# Reading a nanobody interface with a DUF2007 protein

The target is a DUF2007 domain-containing protein from Arachidicoccus soli, possibly a single domain of it.

Target sequence: MKDMNNWKIVFNSSIPFEINFVKNYLASEGIETLLQNELTSQIFGNLAVNAKLLVKEEDLEQATKILIEKGYIKN

Starting nanobody (VHH): QVQLVESGGGSVQAGGSLRLSCAASGTISSSYNMGWFRQAPGKEREGVAALFVRAGDTYYADSVKGRFTVSLDNAKNTVYLQMNSLKPEDTALYYCAAWEPYDIDGGLGGRKPYWGQGTQVTVSA

This is the structural model for those sequences.
């Protein structure tokens, strides 16, 4: 069981394939991620899923910078 | 407010082609991601194809790869879905969507996509 104390949110989306693209991009840059799903308000007419992508605290600054440069996060 | 209007749906025999259009009006940033979703009777809505405009990435569902092509005309703020080699399994209501890239400083409220009303595609055997 992983310890979640040092993990921080770097990305959030209700679009599942967007999360996968971001996750795969961070992995290609050597950054480990965890995916955390939650049920939210209805977005697709049924139960909605809001996915959060987490990185280790020591990776947060780098991950944010590369996602902004790539274009997945606006600054 | 952004408004999305789909067109181009209809009925076609298997093996045929259709081209869907989605015109965006209102205040829309050139950085918006745009894409297509579909919902068949008795199924959940699924992503079909999308453009991550600033990131330069393109998504296709495995079921449509090689048959569908998504594209964008920036001058017209219009996203297209070219659907070739259509199968009965492609029968669905097709929705256009547009959403902003994630804003880490924008708070926890989340981004909600803009959605069109949908256009019906029916593929007969």
């Amino acid at each position: 069981m992983k310890d979640m104390n040092n993990w921080k949110i770097v990305f959030n989306s209700s679009i599942p394939f967007e999360i996968n693209f971001v996750k795969n991009y961070l992995a290609s840059e050597g950054i480990e991620t965890l995916l955390q799903n939650e049920l939210t308000s209805q977005i697709f007419g049924n139960l909605a899923v809001n996915a959060k992508l987490l990185v280790k605290e020591e990776d947060l600054e780098q991950a944010t910078k590369i996602l902004i440069e790539k274009g997945y996060i606006k600054n | 407010q952004v408004q999305l209007v789909e067109s181009g749906g209809g009925s076609v025999q298997a093996g045929g082609s259709l081209r869907l259009s989605c015109a965006a009006s209102g205040t829309i940033s050139s950085s918006y991601n745009m894409g297509w979703f579909r919902q068949a009777p008795g199924k959940e809505r699924e992503g079909v194809a999308a453009l991550f405009v600033r990131a330069g990435d393109t998504y296709y569902a495995d079921s449509v790869k090689g048959r569908f092509t998504v594209s964008l005309d920036n001058a017209k703020n219009t996203v297209y879905l070219q659907m070739n080699s259509l199968k009965p399994e492609d029968t669905a209501l097709y929705y256009c969507a547009a959403w902003e890239p994630y804003d880490i400083d924008g708070g926890l409220g989340g981004r909600k996509p803009y959605w069109g009303q949908g256009t019906q595609v029916t593929v007969s055997a």

The site combines a helix bearing F17, E18 and F21, a strand containing F11 and N12, and the C-terminal stretch from K70 onward. The starting binder meets it mainly through its CDR2 and CDR3 loops. Residues are numbered sequentially along each chain, not by an antibody scheme.

Nothing here is measured: all structures and binding outcomes are computed predictions. Each candidate is made from and compared with the reference, the best design so far.

## 1. A55N

What happens to binding when the binder carries A55N? It probably deteriorates sharply.

In CDR2, A55 nestles against the target's K70, G71 and Y72, and its backbone hydrogen-bonds to K70. With asparagine, no reliable complex emerges. A larger, polar side chain may fit poorly so close to the target, and the starting design remains the reference.

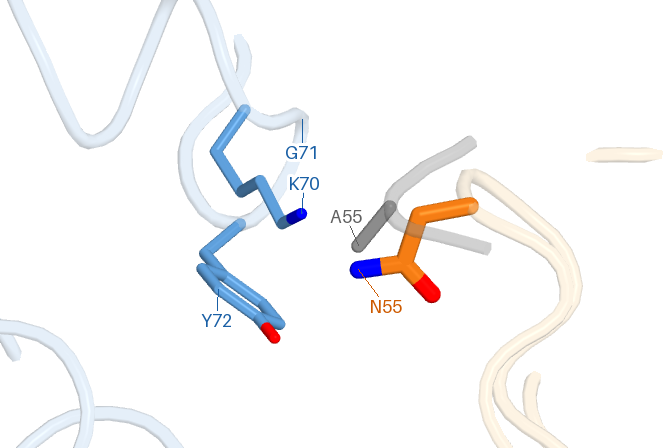
A55N near the target's K70, G71 and Y72, with the old side chain gray, the new one orange and target residues blue. Throughout, dashed lines are the polar contacts of just the one model drawn; the description keeps to bonds found in a majority of the models.

## 2. F52Q/P101G/R111K

True or false: F52Q/P101G/R111K would favor binding? False; it is predicted to disfavor binding strongly.

The binder's F52 contacts the target's F17, E18, F21 and Y72. In CDR3, P101 only grazes the target, while R111 forms a salt bridge with E18 and hydrogen-bonds to the N12 backbone. The variant cannot be placed with confidence. Losing an aromatic ring, loop rigidity or arginine's spread of hydrogen-bond donors could each contribute.

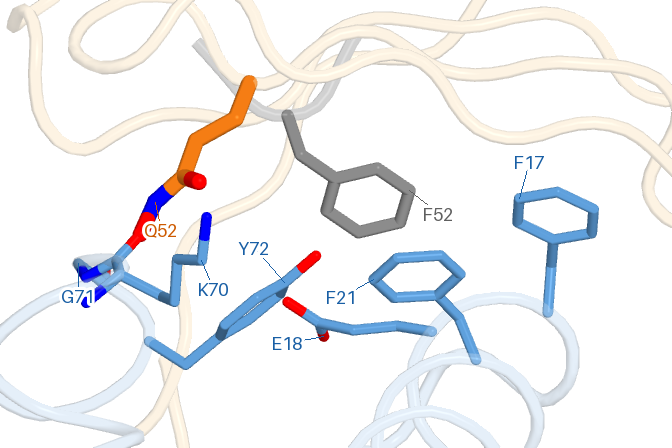
F52Q beside the target's F17, E18, F21 and Y72.

## 3. A50V/F52L/I104L

Does A50V/F52L/I104L make a better or a worse binder? A worse one, by prediction.

V50 still touches the target's F17, and L104 keeps I73 while adding a backbone hydrogen bond with K74. But L52 retains only F21 and Y72, the binder's F37 and W99 lose F17, and its Y102 loses a backbone bond with Y72. Looser packing around F17 is a plausible cause, though no change is isolated.

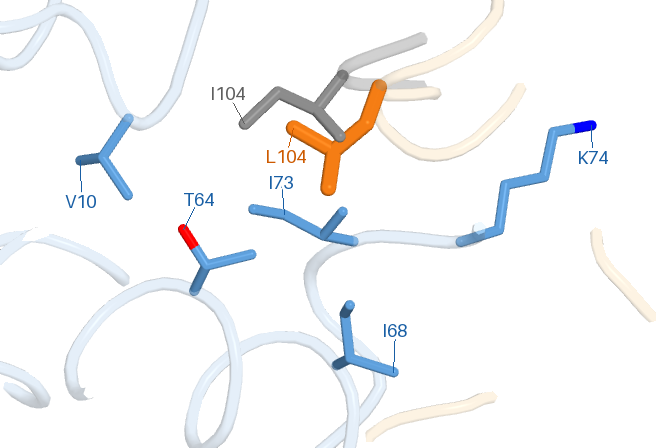
I104L among the target's V10, T64, I68, I73 and K74.

## 4. F52K

Would the F52K variant bind better or worse than the reference? Far worse, the model suggests.

This time position 52 changes alone, and no dependable binding arrangement results. Lysine might seem a partner for the target's E18, but it replaces a ring surrounded by F17, F21 and Y72 with a flexible, charged chain. This patch appears to need nonpolar bulk.

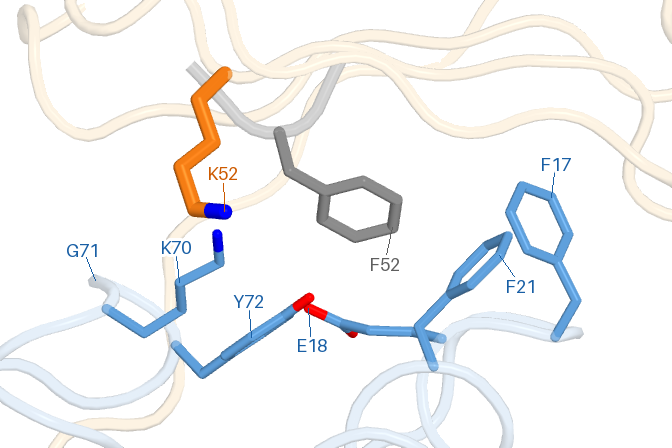
F52K with the target's F17, E18, F21 and Y72.

## 5. N33G/D103F/I104D

How would you sum up the effect of N33G/D103F/I104D? Greatly reduced binding is predicted.

N33, in CDR1, only brushes the target's E18. In CDR3, D103 lies against K74 and I104 against I73. The changes remove an acid beside a lysine and put one beside an isoleucine. Both look like chemical mismatches, but the variant's placement is too uncertain to tell.

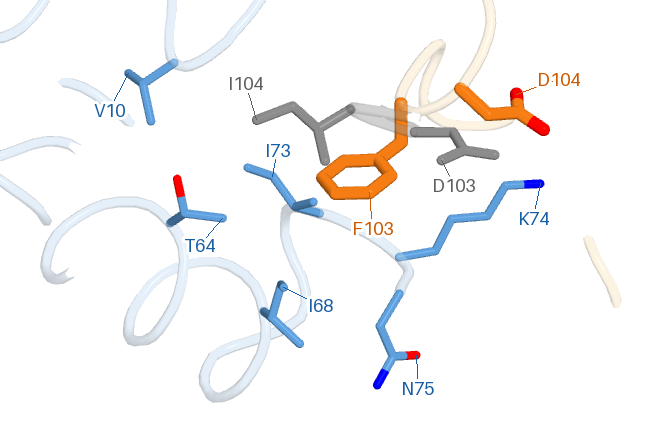
D103F/I104D near the target's I73, K74 and N75, with the variant laid onto the earlier design's pose.

## 6. A55P

Is A55P a change we would regret ordering? Probably; predicted binding gets much worse.

P55 makes no lasting contact with the target. Proline restricts the backbone and lacks an amide hydrogen, so it may distort the CDR2 turn that bonds to K70. Nearby, the binder's D57 loses its K70 salt bridge, and F52 and Y102 lose contacts with Y72. New contacts from I104 to K74 and N75 evidently do not compensate.

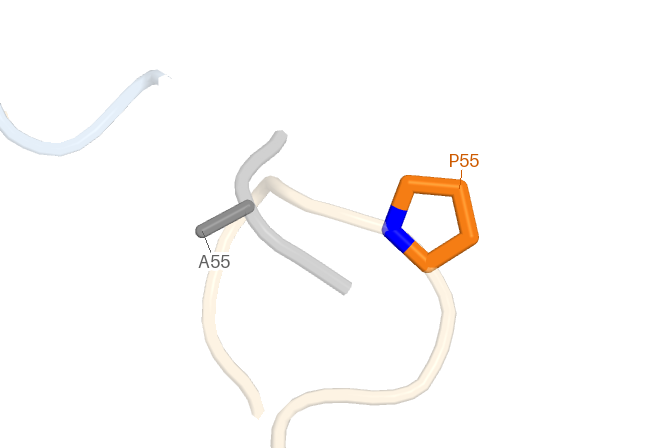
A55P, with the old binder laid onto the new pose and no target residue close enough to draw.

## 7. Y102L

What does Y102L do to binding? It probably improves it.

Leucine at this CDR3 position gives up contact with the target's N12, but keeps F11, I73 and the backbone hydrogen bonds with Y72 and K74. The binder's I104 gains a backbone bond with K74 and touches N75. A smaller hydrophobic residue may let the loop settle along the target's tail. Y102L joins the reference.

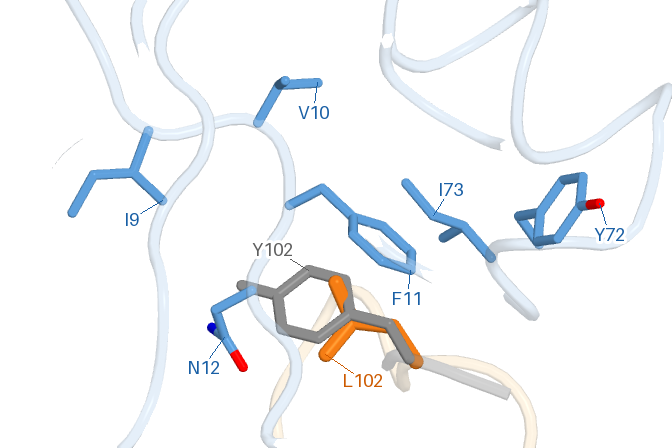
Y102L beside the target's F11, N12, Y72 and I73.

## 8. D57E

True or false: D57E would favor binding? False; it is expected to weaken binding.

D57, in CDR2, touches the target's F21, pairs with K70 and hydrogen-bonds to Y72. Glutamate preserves the first two but loses the Y72 bond. The binder's F52 also loses Y72, and A55 loses G71. With the charge unchanged, the extra methylene seems to upset the local fit, so aspartate stays.

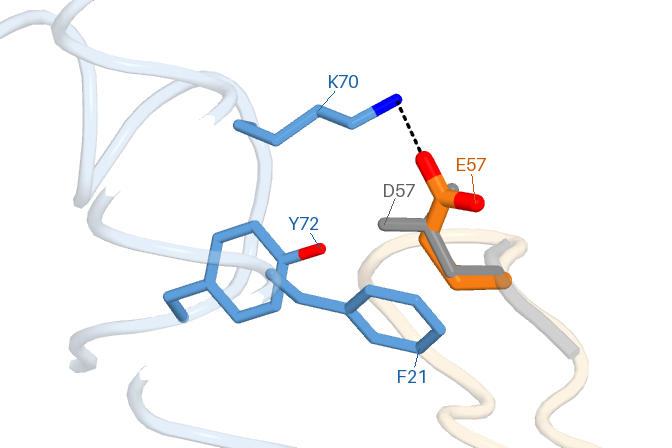
D57E near the target's F21, K70 and Y72.

## 9. G107V

Is the binder better or worse with G107V? Better, according to the prediction.

G107, in CDR3, has no persistent target contact. Valine reaches I9 and V10 on the target's strand, and its backbone hydrogen-bonds to N12. Covering this nonpolar surface plausibly outweighs the contact lost between the binder's L102 and I73. The reference now carries Y102L/G107V.

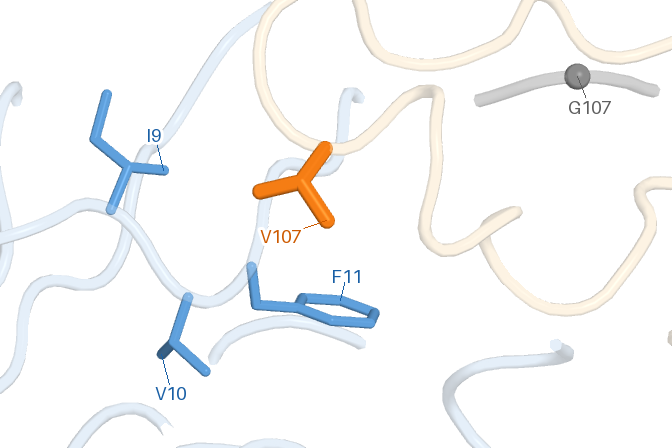
G107V by the target's I9, V10 and F11, with the old binder laid onto the new pose.

## 10. G110P

Would G110P bind better or worse than the reference? Neither; predicted binding is about the same.

Glycine skims the target's N12, and proline skims N50 instead. The binder's P101 and L102 pick up I73, and R111 adds contact with N12, while L108 loses its backbone bond to N12. This peripheral CDR3 position seems to tolerate a stiffer residue without benefit, and the change is not kept.

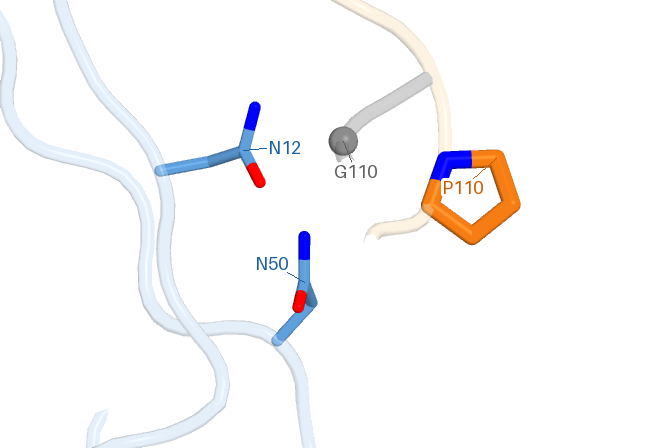
G110P near the target's N12 and N50.

## 11. L108G

How would you summarise the consequence of L108G? Essentially unaltered binding is predicted.

Removing this CDR3 side chain costs its contact with the target's I9, but the backbone bond to N12 survives. The binder's G109 gains such a bond as V107 loses one. The backbone appears to matter more here than the leucine does. The reference is unchanged.

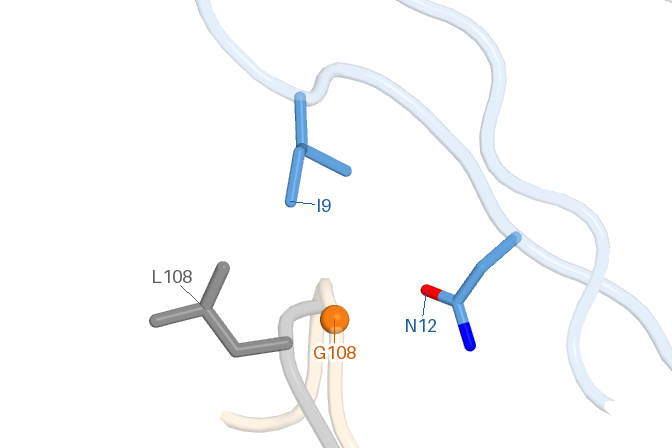
L108G beside the target's I9 and N12.

## 12. A55N

Would we regret ordering A55N on the present reference? Probably; modelled binding falls steeply.

This time there is a structure to read. N55 hydrogen-bonds to the backbone of the target's K70 and still touches that residue, but loses alanine's contact with Y72. CDR3's bonds to N12 also shift, from L108 to G106 and G109. As with proline, the result suggests that alanine's close fit is hard to replace.

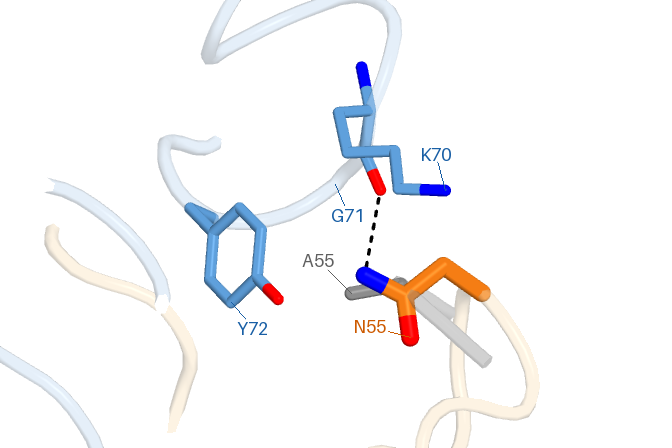
A55N against the target's K70, G71 and Y72.

## 13. Y59F

What happens to binding with Y59F? It probably deteriorates a great deal.

Only a hydroxyl is removed from this CDR2 residue, and the ring still rests against the target's F17 and F21. The binder's L108 loses its N12 bond, but that also happens with G110P at no apparent cost. The contacts do not explain so large a drop. Tyrosine stays.

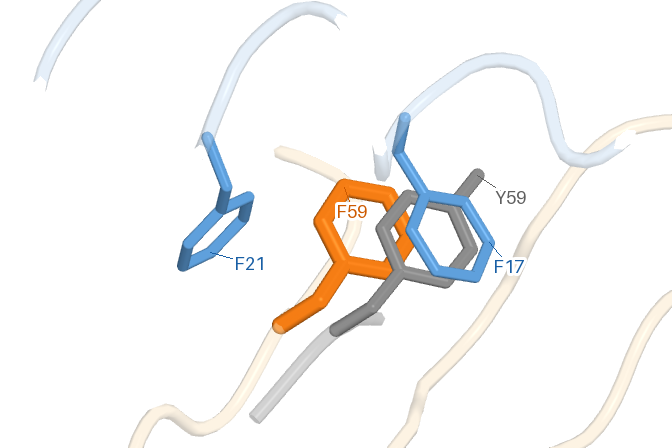
Y59F with the target's F17 and F21.

## 14. A55N/P101T/G110P

True or false: A55N/P101T/G110P would favor binding? False; the prediction is weaker binding.

N55 holds only a hydrogen bond to the backbone of the target's K70, and P110 makes no consistent contact. T101 adds I73 to proline's K74 contact. The binder's S31 and R54 reach K74 and W99 lies against E18, while L102 and L108 lose backbone bonds to Y72 and N12. Given its showing alone, A55N is the likeliest liability, and the set is dropped.

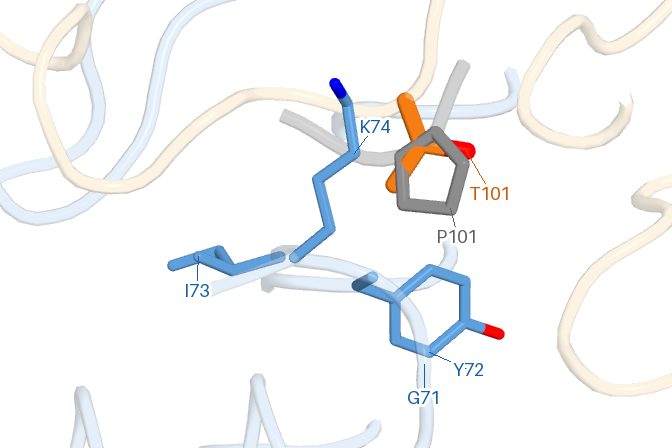
P101T beside the target's G71, Y72, I73 and K74.

## 15. A50N

Does A50N give us a better or a worse binder? A worse one is predicted.

A50, at the base of CDR2, touches the target's F17. Asparagine makes no stable contact, the binder's W99 also loses F17, and L108 loses its N12 bond. A polar amide probably suits this hydrophobic cradle poorly. The earlier candidate containing A50V also loses the W99 contact, hinting that size matters too.

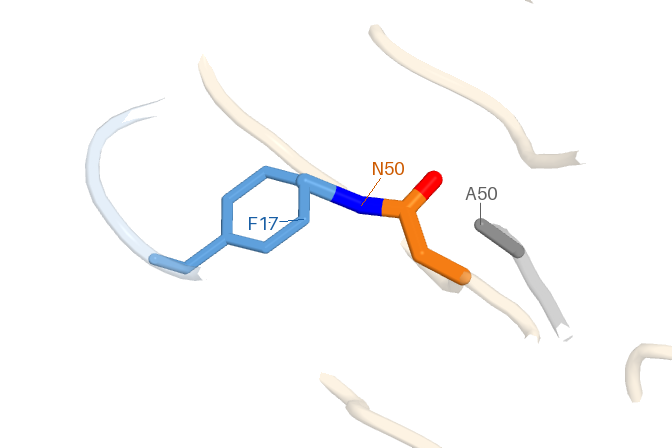
A50N next to the target's F17.

## 16. D57Y/R111Y/P113R

Would D57Y/R111Y/P113R bind better or worse than the reference? Much worse, by computation.

The tyrosines replace D57, which bonds to the target's Y72, and R111, which bonds to N12 and pairs with E18. Arginine puts a charge where P113 meets the hydrophobic I15. No trustworthy complex is found, and any of these changes could be responsible.

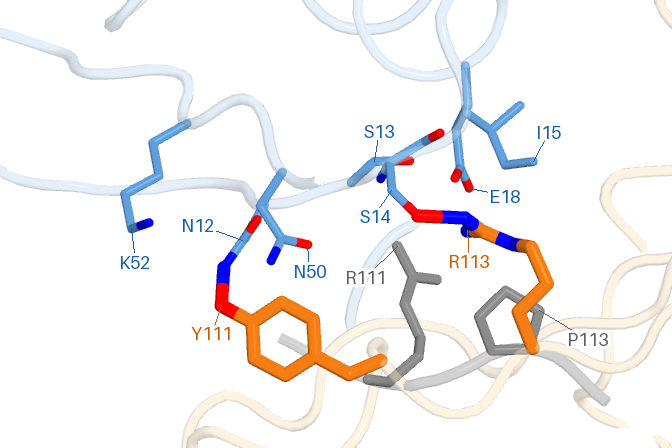
R111Y/P113R near the target's N12, S13, I15 and E18.

## 17. D103S

What is the upshot of D103S for binding? It is predicted to stay about level.

Serine touches the target's K74 just as aspartate does, though the binder's I104 loses I73 and N75. A negative charge therefore seems dispensable at position 103, despite the neighboring lysine. With no gain, the reference keeps aspartate.

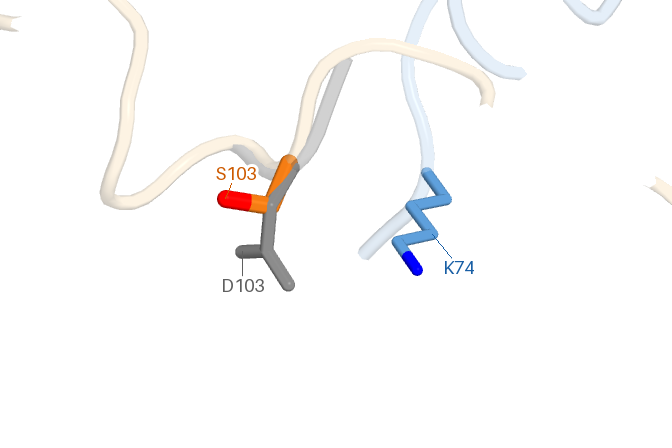
D103S beside the target's K74.

## 18. P101T/L108G/P113M

Is P101T/L108G/P113M something we would regret ordering? No, predicted binding improves.

T101 extends proline's K74 contact to the target's Y72 and I73. G108 gives up I9 but keeps its N12 bond, and M113 takes over proline's contact with I15. The binder's S31 reaches K74, G109 bonds to N12 and R111 to S13. In exchange, F37 loses I15, and L102 and V107 lose backbone bonds to Y72 and N12.

Replacing two prolines and adding a glycine may let CDR3 follow the surface more closely. L108G alone is neutral in the predictions, and neither other change is isolated, so the credit is shared. All three enter the reference.

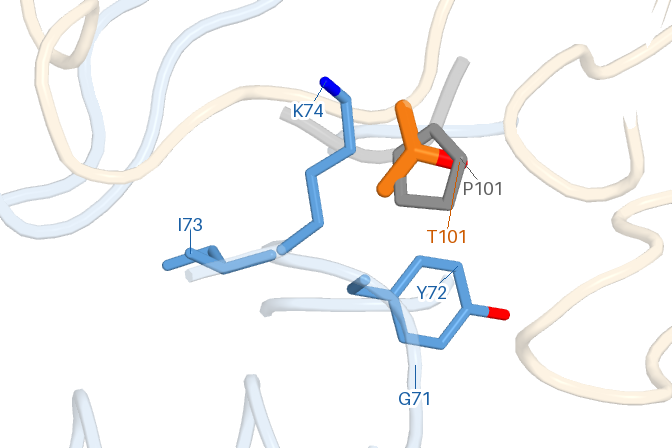
P101T along the target's G71, Y72, I73 and K74.

## 19. L102W

What happens to binding when the binder carries L102W? It probably worsens greatly.

Tryptophan keeps the target's F11 and the K74 backbone bond, and adds V10, N12 and I73. Yet the binder's E100 loses its K74 salt bridge, S31 loses K74, and F52 loses Y72. The bulky ring may gain local contacts by displacing the target's tail. That fits leucine's predicted advantage over tyrosine, and leucine stays.

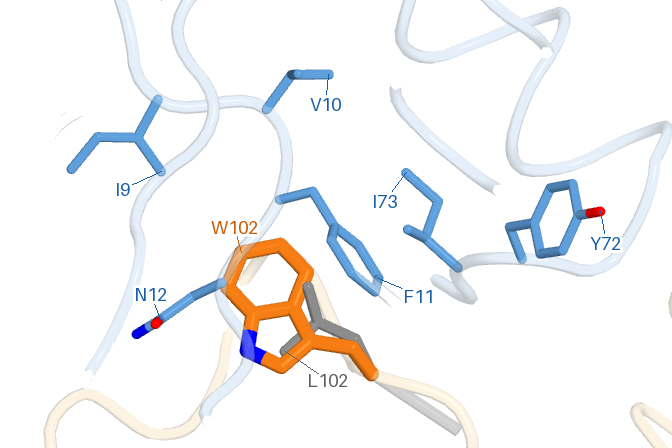
L102W among the target's V10, F11, N12 and I73.

## What this target wants

The best design is candidate 18, carrying P101T/Y102L/G107V/L108G/P113M, all in CDR3. It is predicted to bind far better than the starting design, and its interface is modelled with confidence.

Final sequence: QVQLVESGGGSVQAGGSLRLSCAASGTISSSYNMGWFRQAPGKEREGVAALFVRAGDTYYADSVKGRFTVSLDNAKNTVYLQMNSLKPEDTALYYCAAWETLDIDGVGGGRKMYWGQGTQVTVSA

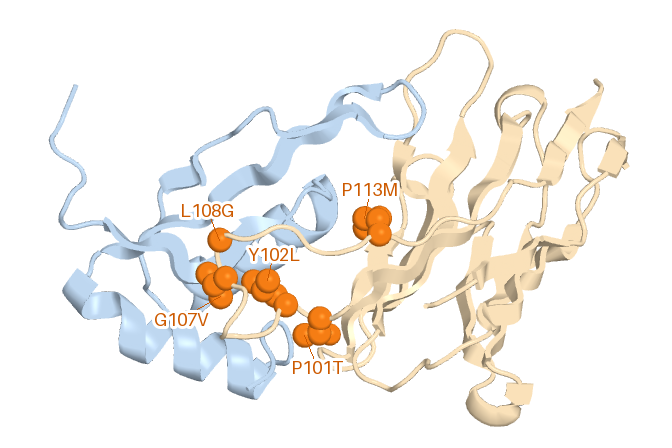
The whole final complex, with the target pale blue, the binder pale orange and side chains that differ from the start as orange spheres.

Around the target's F17 and F21, the predictions favor keeping the binder's aromatic cradle of F37, F52, Y59 and W99, with a small alanine at 50. Tyrosine is preferred to phenylalanine at 59, for reasons that remain unclear. Near the target's K70 and Y72, they favor alanine at 55 and the short acid, aspartate, at 57.

In CDR3, they favor moderate hydrophobic side chains: leucine at 102 against the target's F11, and valine at 107 against I9 and V10. The best model also has I104 against I73, salt bridges from E100 to K74 and R111 to E18, and backbone bonds to K74 and N12, though none of these is tested alone. T101, G108 and M113 are supported as a set, while positions 103, 108 and 110 each tolerate a substitution.

The predictions argue against asparagine at 50, lysine at 52, asparagine or proline at 55, a longer acid at 57 and a large ring at 102. They favor side chains that cover the target's nonpolar surface while leaving the neighboring fit intact.